Interviewer: The target is the MH1 domain of human Mothers against decapentaplegic homolog 6 (SMAD6): AALEPAGGGRSREARSRLLLLEQELKTVTYSLLKRLKERSLDTLLEAVESRGGVPGGCVLVPRADLRLGGQPAPPQLLLGRLFRWPDLQHAVELKPLCGCHSFAAAADGPTVCCNPYHFSRLCGPESP

The starting design is a 63-residue minibinder: LSRIARLLRHIIQREGRQIERESSHDDYLRVVHVPTKDGFIITVWLYDRDTGETIEFRFEFHQ

Where do they meet?

Designer: The binder's first helix lies along a hydrophobic surface that includes target Leu25, Leu33, Leu45 and Phe83. Its third strand runs past target Leu18, Lys26 and Tyr30. Charged target residues, including Arg10, Arg17 and Asp42, border the site. All structures and outcomes here are computed predictions, plausible but untested by experiment.

Interviewer: Do the binder swaps Glu22 to His and Ile55 to Arg raise affinity?

Designer: No, predicted affinity probably falls. His22 trades a salt bridge with target Arg17 for a hydrogen bond to target Arg10. On the third strand, Arg55 hydrogen-bonds to target Ser11 but loses isoleucine's contact with target Arg15.

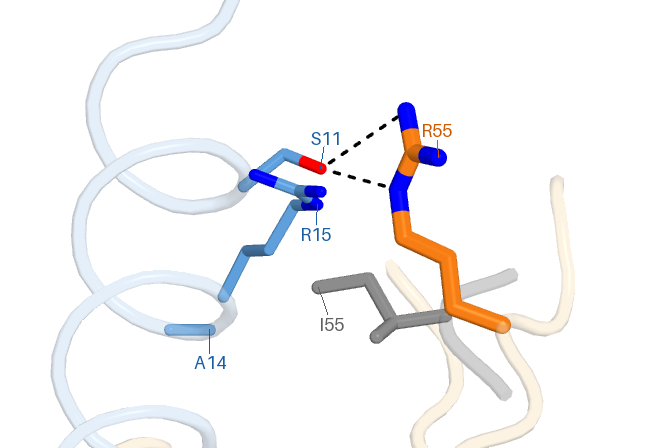
Ile55 to Arg near target Ser11, Ala14 and Arg15, with the old side chain gray, the new one orange and target residues blue. These views use one predicted model apiece and draw its polar contacts as dashes; some don't hold up in repeat predictions, and the text doesn't count them.

Interviewer: What's the binding outcome of Leu8 to Tyr with Glu60 to Tyr?

Designer: A predicted reduction. Both tyrosines add hydrogen bonds involving backbone, but binder Ile4 and Leu7 lose contact with target Lys34 and Leu33, respectively. A ring at position 8 may unsettle the helix's fit.

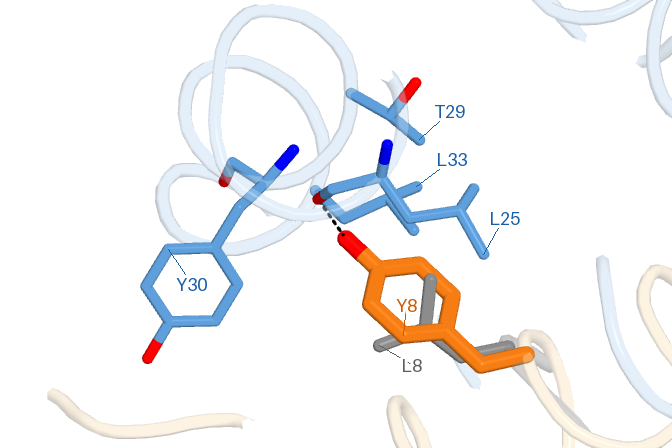
Leu8 to Tyr near target Leu25, Thr29, Tyr30 and Leu33.

Interviewer: How does His10 to Asn fare against the parent, the best design so far?

Designer: It fares better in the prediction and becomes the parent. The smaller side chain still meets target Val48 and Phe83, while binder Arg14, a helical turn away, settles against target Phe83. Asparagine may leave it more room.

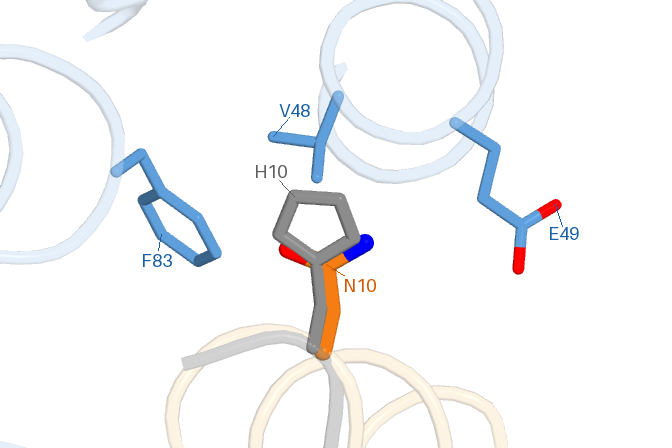
His10 to Asn near target Val48, Glu49 and Phe83.

Interviewer: What would you anticipate from Glu15 to Tyr, Glu22 to Gln and Phe57 to Val?

Designer: A large decline in predicted binding. Both helix salt bridges to target Arg17 vanish, and Val57 keeps target Leu18 but loses Leu19 and Glu22. Leaving that arginine without an acidic partner may be costly.

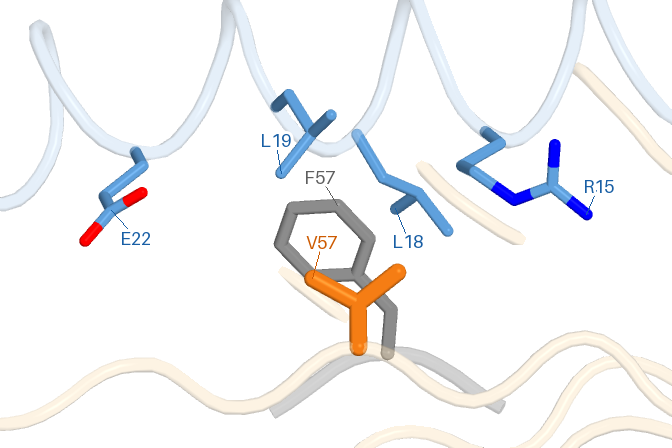
Phe57 to Val near target Arg15, Leu18, Leu19 and Glu22.

Interviewer: Good or bad for binding: Asn10 to Ser, Gln18 to Arg and Phe59 to Met?

Designer: Neither, as modelled. Ser10 only grazes target Val48 and Phe83, and Met59 loses target Leu21 and Leu25. Arg18 reaches from the helix to target Pro86 and Ser127, perhaps compensating.

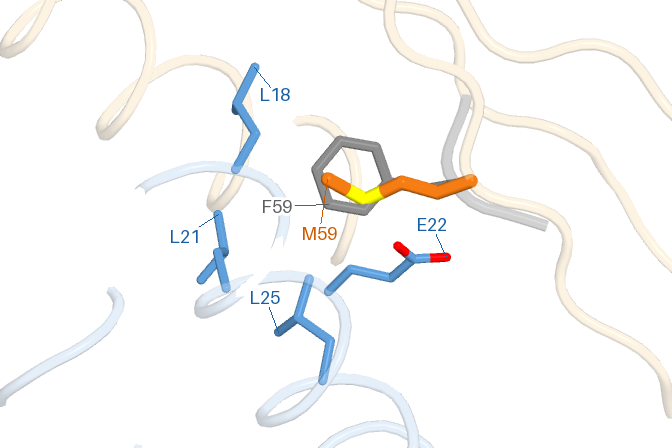
Phe59 to Met near target Leu18, Leu21, Glu22 and Leu25.

Interviewer: Should I expect Ser2 to Ala, Ser23 to Leu and Glu60 to Arg to change binding?

Designer: Yes, slightly for the worse in the prediction. Position 2 has no steady contact, and Leu23 replaces a hydrogen bond to target Arg10 with packing. Arg60 keeps the backbone bond to target Lys26 but brings positive charge near it, which may be unfavorable.

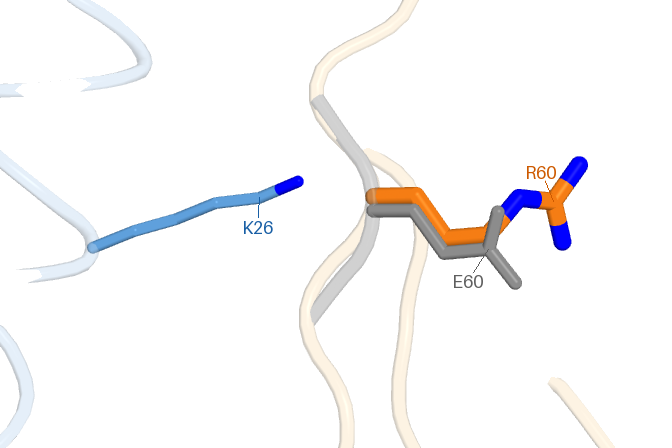
Glu60 to Arg near target Lys26.

Interviewer: Do Arg17 to Glu, Ser23 to Leu and Asp27 to Ser raise affinity?

Designer: Yes, predicted affinity improves slightly, and all three carry forward. Binder Glu17 turns a like-charge encounter with target Arg51 into a salt bridge. That may outweigh the polar bonds to target Arg10 lost at positions 23 and 27.

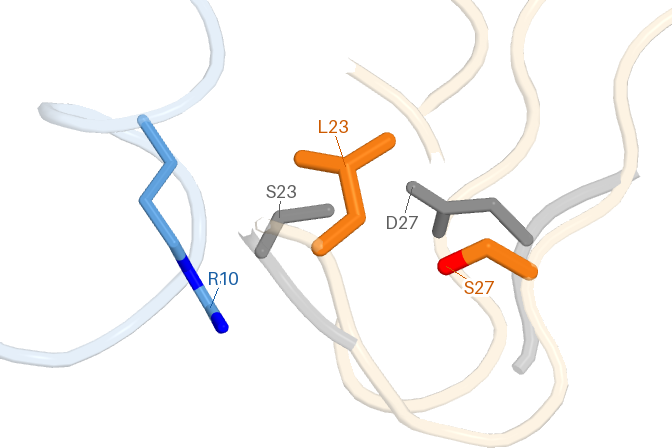
Ser23 to Leu and Asp27 to Ser near target Arg10.

Interviewer: What's the outcome of Arg3 to Asn, Arg14 to Asp and Glu60 to Gln?

Designer: A large predicted reduction. The variant cannot be placed reliably, so its contacts are unknown. In the parent, Arg3 pairs with target Asp42 and Arg14 bonds to target Phe83's backbone, so they may anchor the helix.

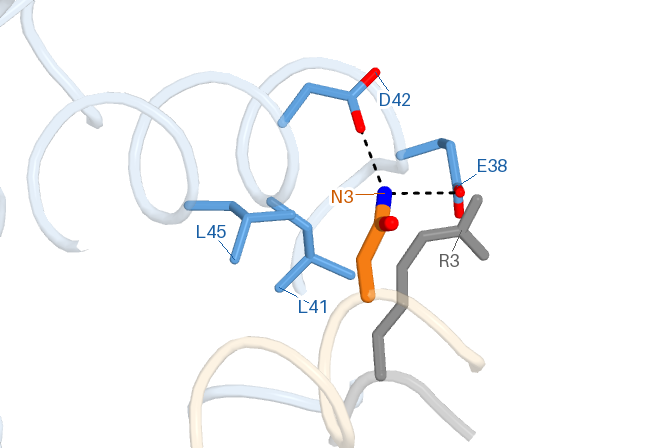
Arg3 to Asn near target Glu38, Leu41, Asp42 and Leu45.

Interviewer: How does the variant with Glu15 to Leu, Glu22 to Asp and Tyr47 to Phe fare?

Designer: About equally, by prediction. Leu15 exchanges a salt bridge for broader packing across target Arg17, Leu18 and Leu21, while Asp22 keeps that arginine paired. Position 47 has no steady contact either way.

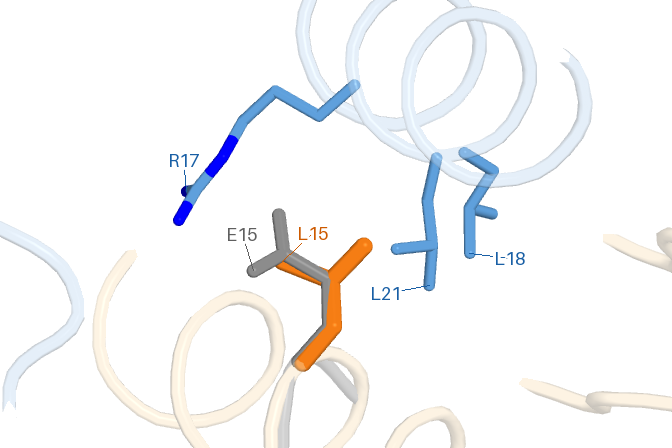
Glu15 to Leu near target Arg17, Leu18 and Leu21.

Interviewer: What would you anticipate from Asn10 to Ser, Gln18 to Arg and Phe57 to Val?

Designer: Essentially no predicted change. Val57 gives up target Leu19 and Glu22, Ser10 makes only light contact, and Arg18 gains target Pro86. The ring at 57 seems dispensable in this combination.

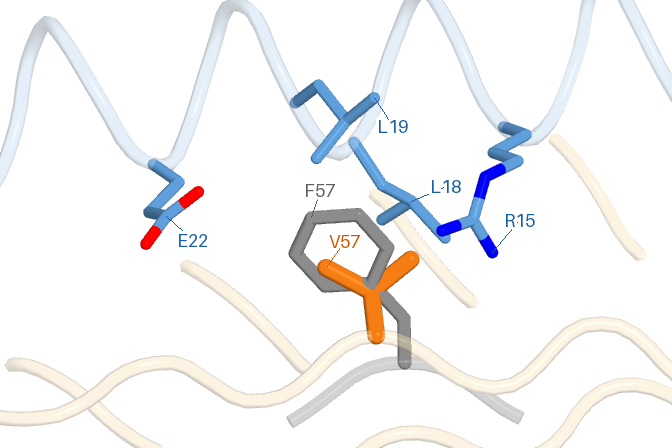
Phe57 to Val near target Arg15, Leu18, Leu19 and Glu22.

Interviewer: Good or bad: Leu7 to Met?

Designer: Neither, in the prediction. Methionine touches the same target residues, Leu33, Leu44, Leu45 and Phe83, as suits a flexible hydrophobic side chain of similar size.

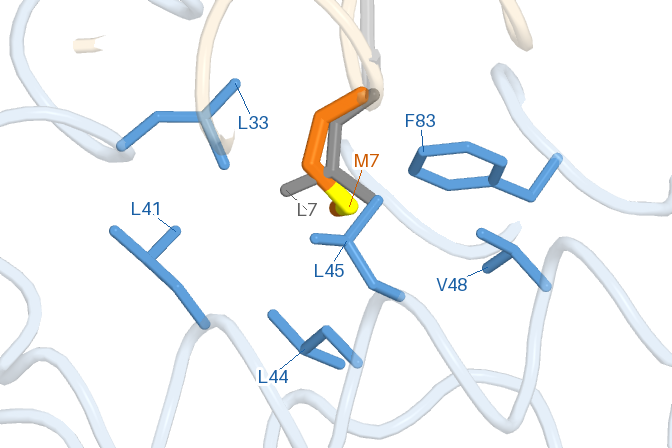
Leu7 to Met near target Leu33, Leu41, Leu44, Leu45, Val48 and Phe83.

Interviewer: Should Ile19 to Gln, Phe40 to Met and His62 to Trp leave binding intact?

Designer: No, predicted binding is far worse. Polar Gln19 loses most of isoleucine's contact with target Ala14, Arg17 and Leu18. On the second strand, Met40 lets go of target Tyr30, and position 62's backbone bond moves from that tyrosine to target Lys34. Any of these could contribute.

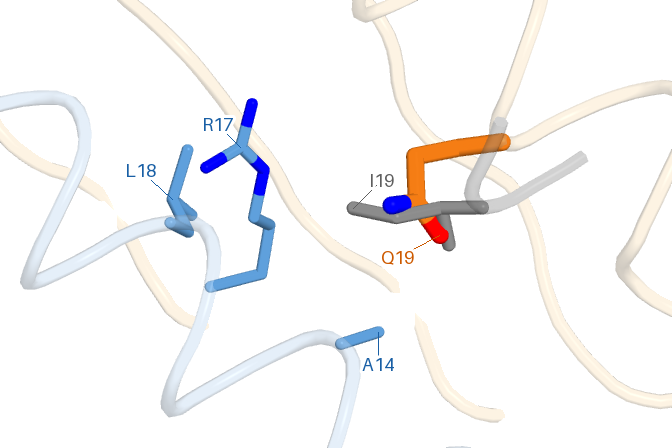
Ile19 to Gln near target Ala14, Arg17 and Leu18.

Interviewer: Do Leu7 to Tyr, Asn10 to Tyr and Phe57 to Val raise affinity?

Designer: No, predicted affinity drops sharply. Tyr7 loses target Leu45, and binder Arg6 loses target Leu45 and Glu49. Since Val57 is tolerated elsewhere, I suspect the tyrosines crowd the helix face.

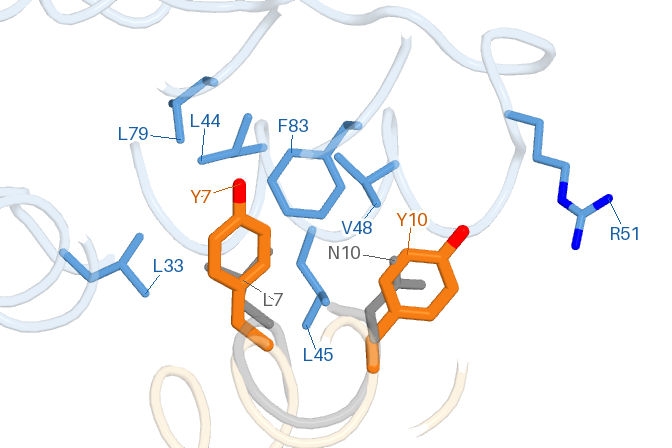
Leu7 to Tyr and Asn10 to Tyr near target Leu33, Leu44, Leu45, Val48 and Phe83.

Interviewer: What's the outcome of Ile12 to Val, Glu15 to Leu and Gln18 to Arg?

Designer: A slight predicted improvement, making this the parent. Leu15 adds target Leu18, Arg18 reaches target Pro86 and Ser127, and Val12 eases off target Leu25. Leu15 and Arg18 each appear in neutral variants too, so neither earns sole credit.

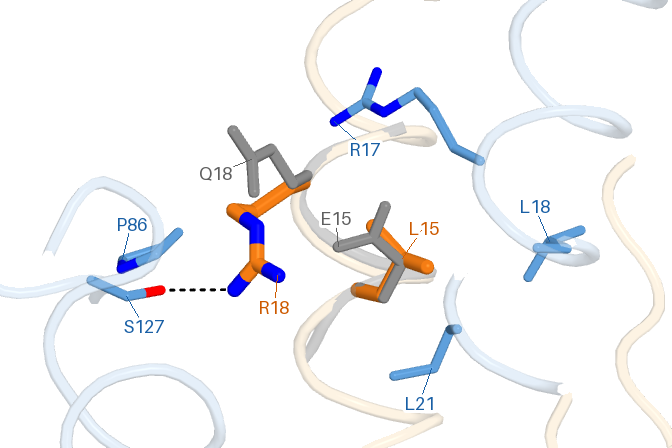
Glu15 to Leu and Gln18 to Arg near target Arg17, Leu18, Leu21, Pro86 and Ser127.

Interviewer: How does Leu7 to Trp fare?

Designer: Far worse, as modelled. Tryptophan adds target Leu41, but the binder shifts and its Ile4 loses target Tyr30, Leu33 and Lys34. The pocket appears too small for the double ring.

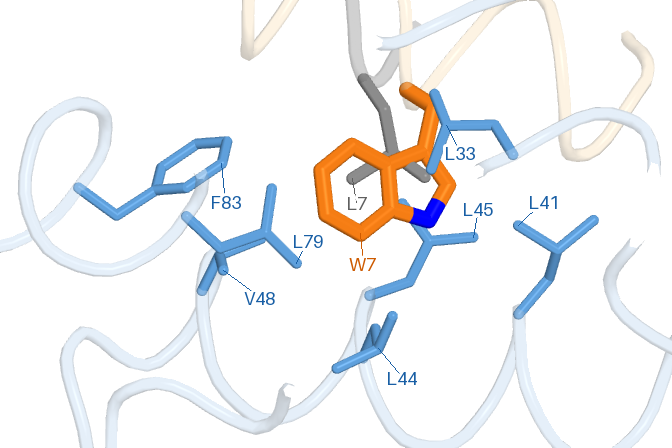
Leu7 to Trp near target Leu33, Leu41, Leu44, Leu45 and Phe83.

Interviewer: What would you anticipate from Asn10 to Arg, Leu15 to Glu and Phe57 to Val?

Designer: Essentially unchanged predicted binding. Arg10 pairs with target Glu49 and Glu15 with target Arg17. Those gains may offset reduced packing at 15 and 57 and the lost bridge from binder Glu17 to target Arg51.

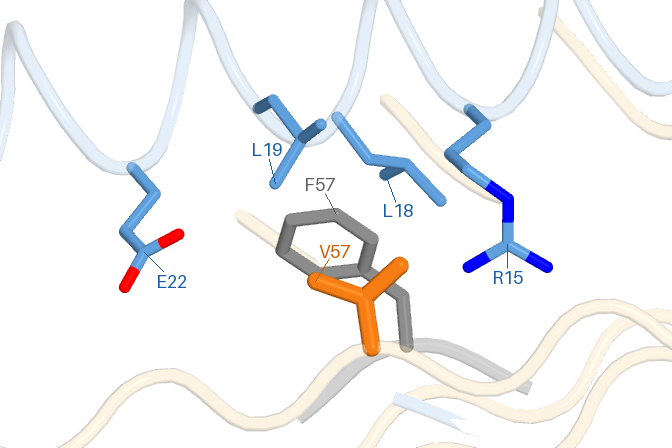
Phe57 to Val near target Arg15, Leu18, Leu19 and Glu22.

Interviewer: Good or bad: Arg3 to Lys, Arg6 to Leu and Arg18 to Asn?

Designer: Neither, by prediction. Lys3 preserves the salt bridges to target Glu38 and Asp42. Leu6 keeps target Leu45 without the Glu49 bridge, and Asn18 loses target Ser127, at no evident net cost.

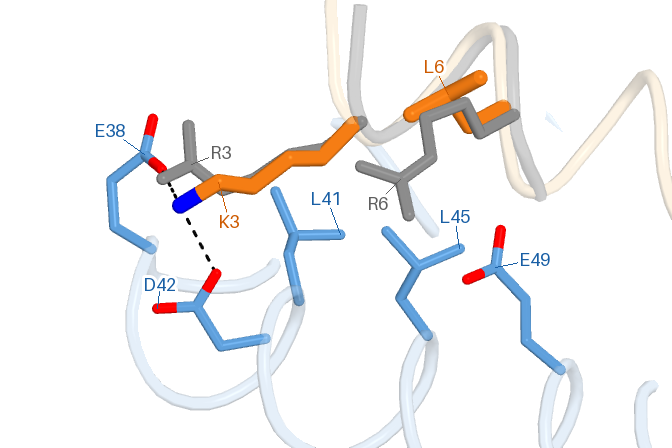
Arg3 to Lys and Arg6 to Leu near target Glu38, Leu41, Asp42, Leu45 and Glu49.

Interviewer: Should Asn10 to Ser alone change binding?

Designer: It is expected to leave binding intact. Serine only brushes target Val48 and Phe83, suggesting that asparagine's closer contact contributes little.

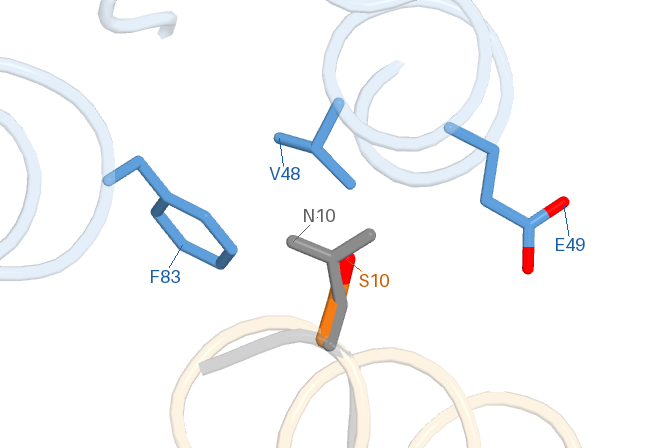
Asn10 to Ser near target Val48, Glu49 and Phe83.

Interviewer: Do Asp26 to Ile and Phe59 to Met raise affinity?

Designer: Yes, predicted affinity improves, and both are kept. On the first strand, Ile26 rests against target Arg10, where aspartate has no steady contact, and binder Leu23 gains target Glu13 and Ala14. Met59 again loses target Leu21 and Leu25. The new packing may explain the gain, though neither swap is isolated.

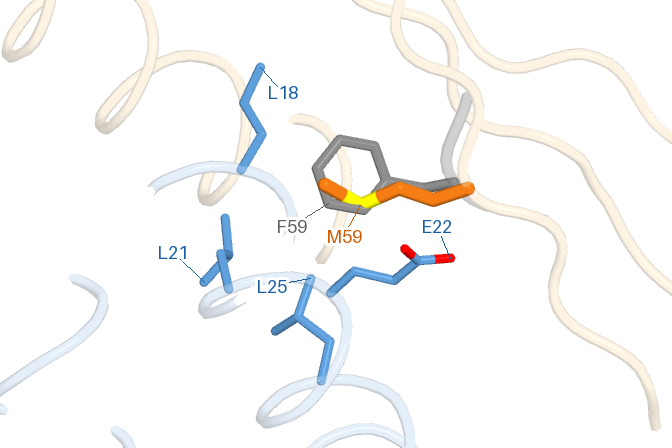
Phe59 to Met near target Leu18, Leu21, Glu22 and Leu25.

Interviewer: Which design is best overall?

Designer: That last variant, predicted to bind far better than the start: LSRIARLLRNIVQRLGERIERELSHISYLRVVHVPTKDGFIITVWLYDRDTGETIEFRMEFHQ

It carries His10 to Asn, Ile12 to Val, Glu15 to Leu, Arg17 to Glu, Gln18 to Arg, Ser23 to Leu, Asp26 to Ile, Asp27 to Ser and Phe59 to Met.

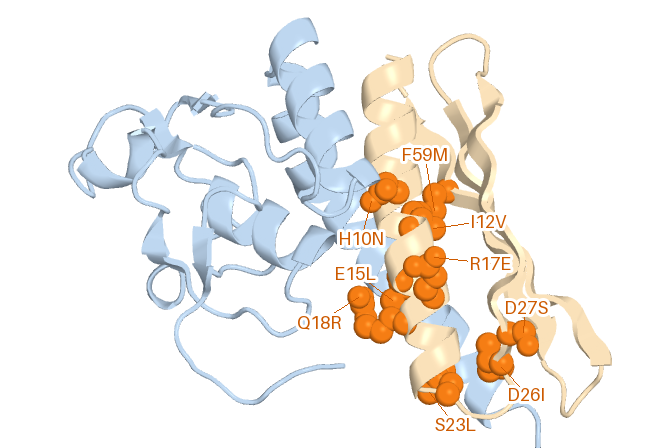
The final complex, with the target pale blue, the binder pale orange and side chains that differ from the start as orange spheres.

Interviewer: What does this target want from a binder?

Designer: The predictions favor a hydrophobic helix face built on binder Ile4, Leu7, Leu8, Ile11 and Ile19, with leucine or methionine at 7 and a small polar residue in place of histidine at 10. Beside it, binder Phe40 and Phe61 cover target Tyr30, positions 57 and 59 supply hydrophobic contact, and 60 and 62 make backbone bonds.

Around that core, they favor a positive charge at binder position 3, arginine at 14, and acids at 17 and 22 facing target Arg51 and Arg17, respectively. Hydrophobic residues at 15, 23 and 26 accompany gains, though only in combinations.

They disfavor large aromatics at 7, and possibly 8. On the evidence of combined swaps, they also argue against removing the arginines at 3 and 14 together, making 19 polar, or leaving target Arg17 without an acidic partner.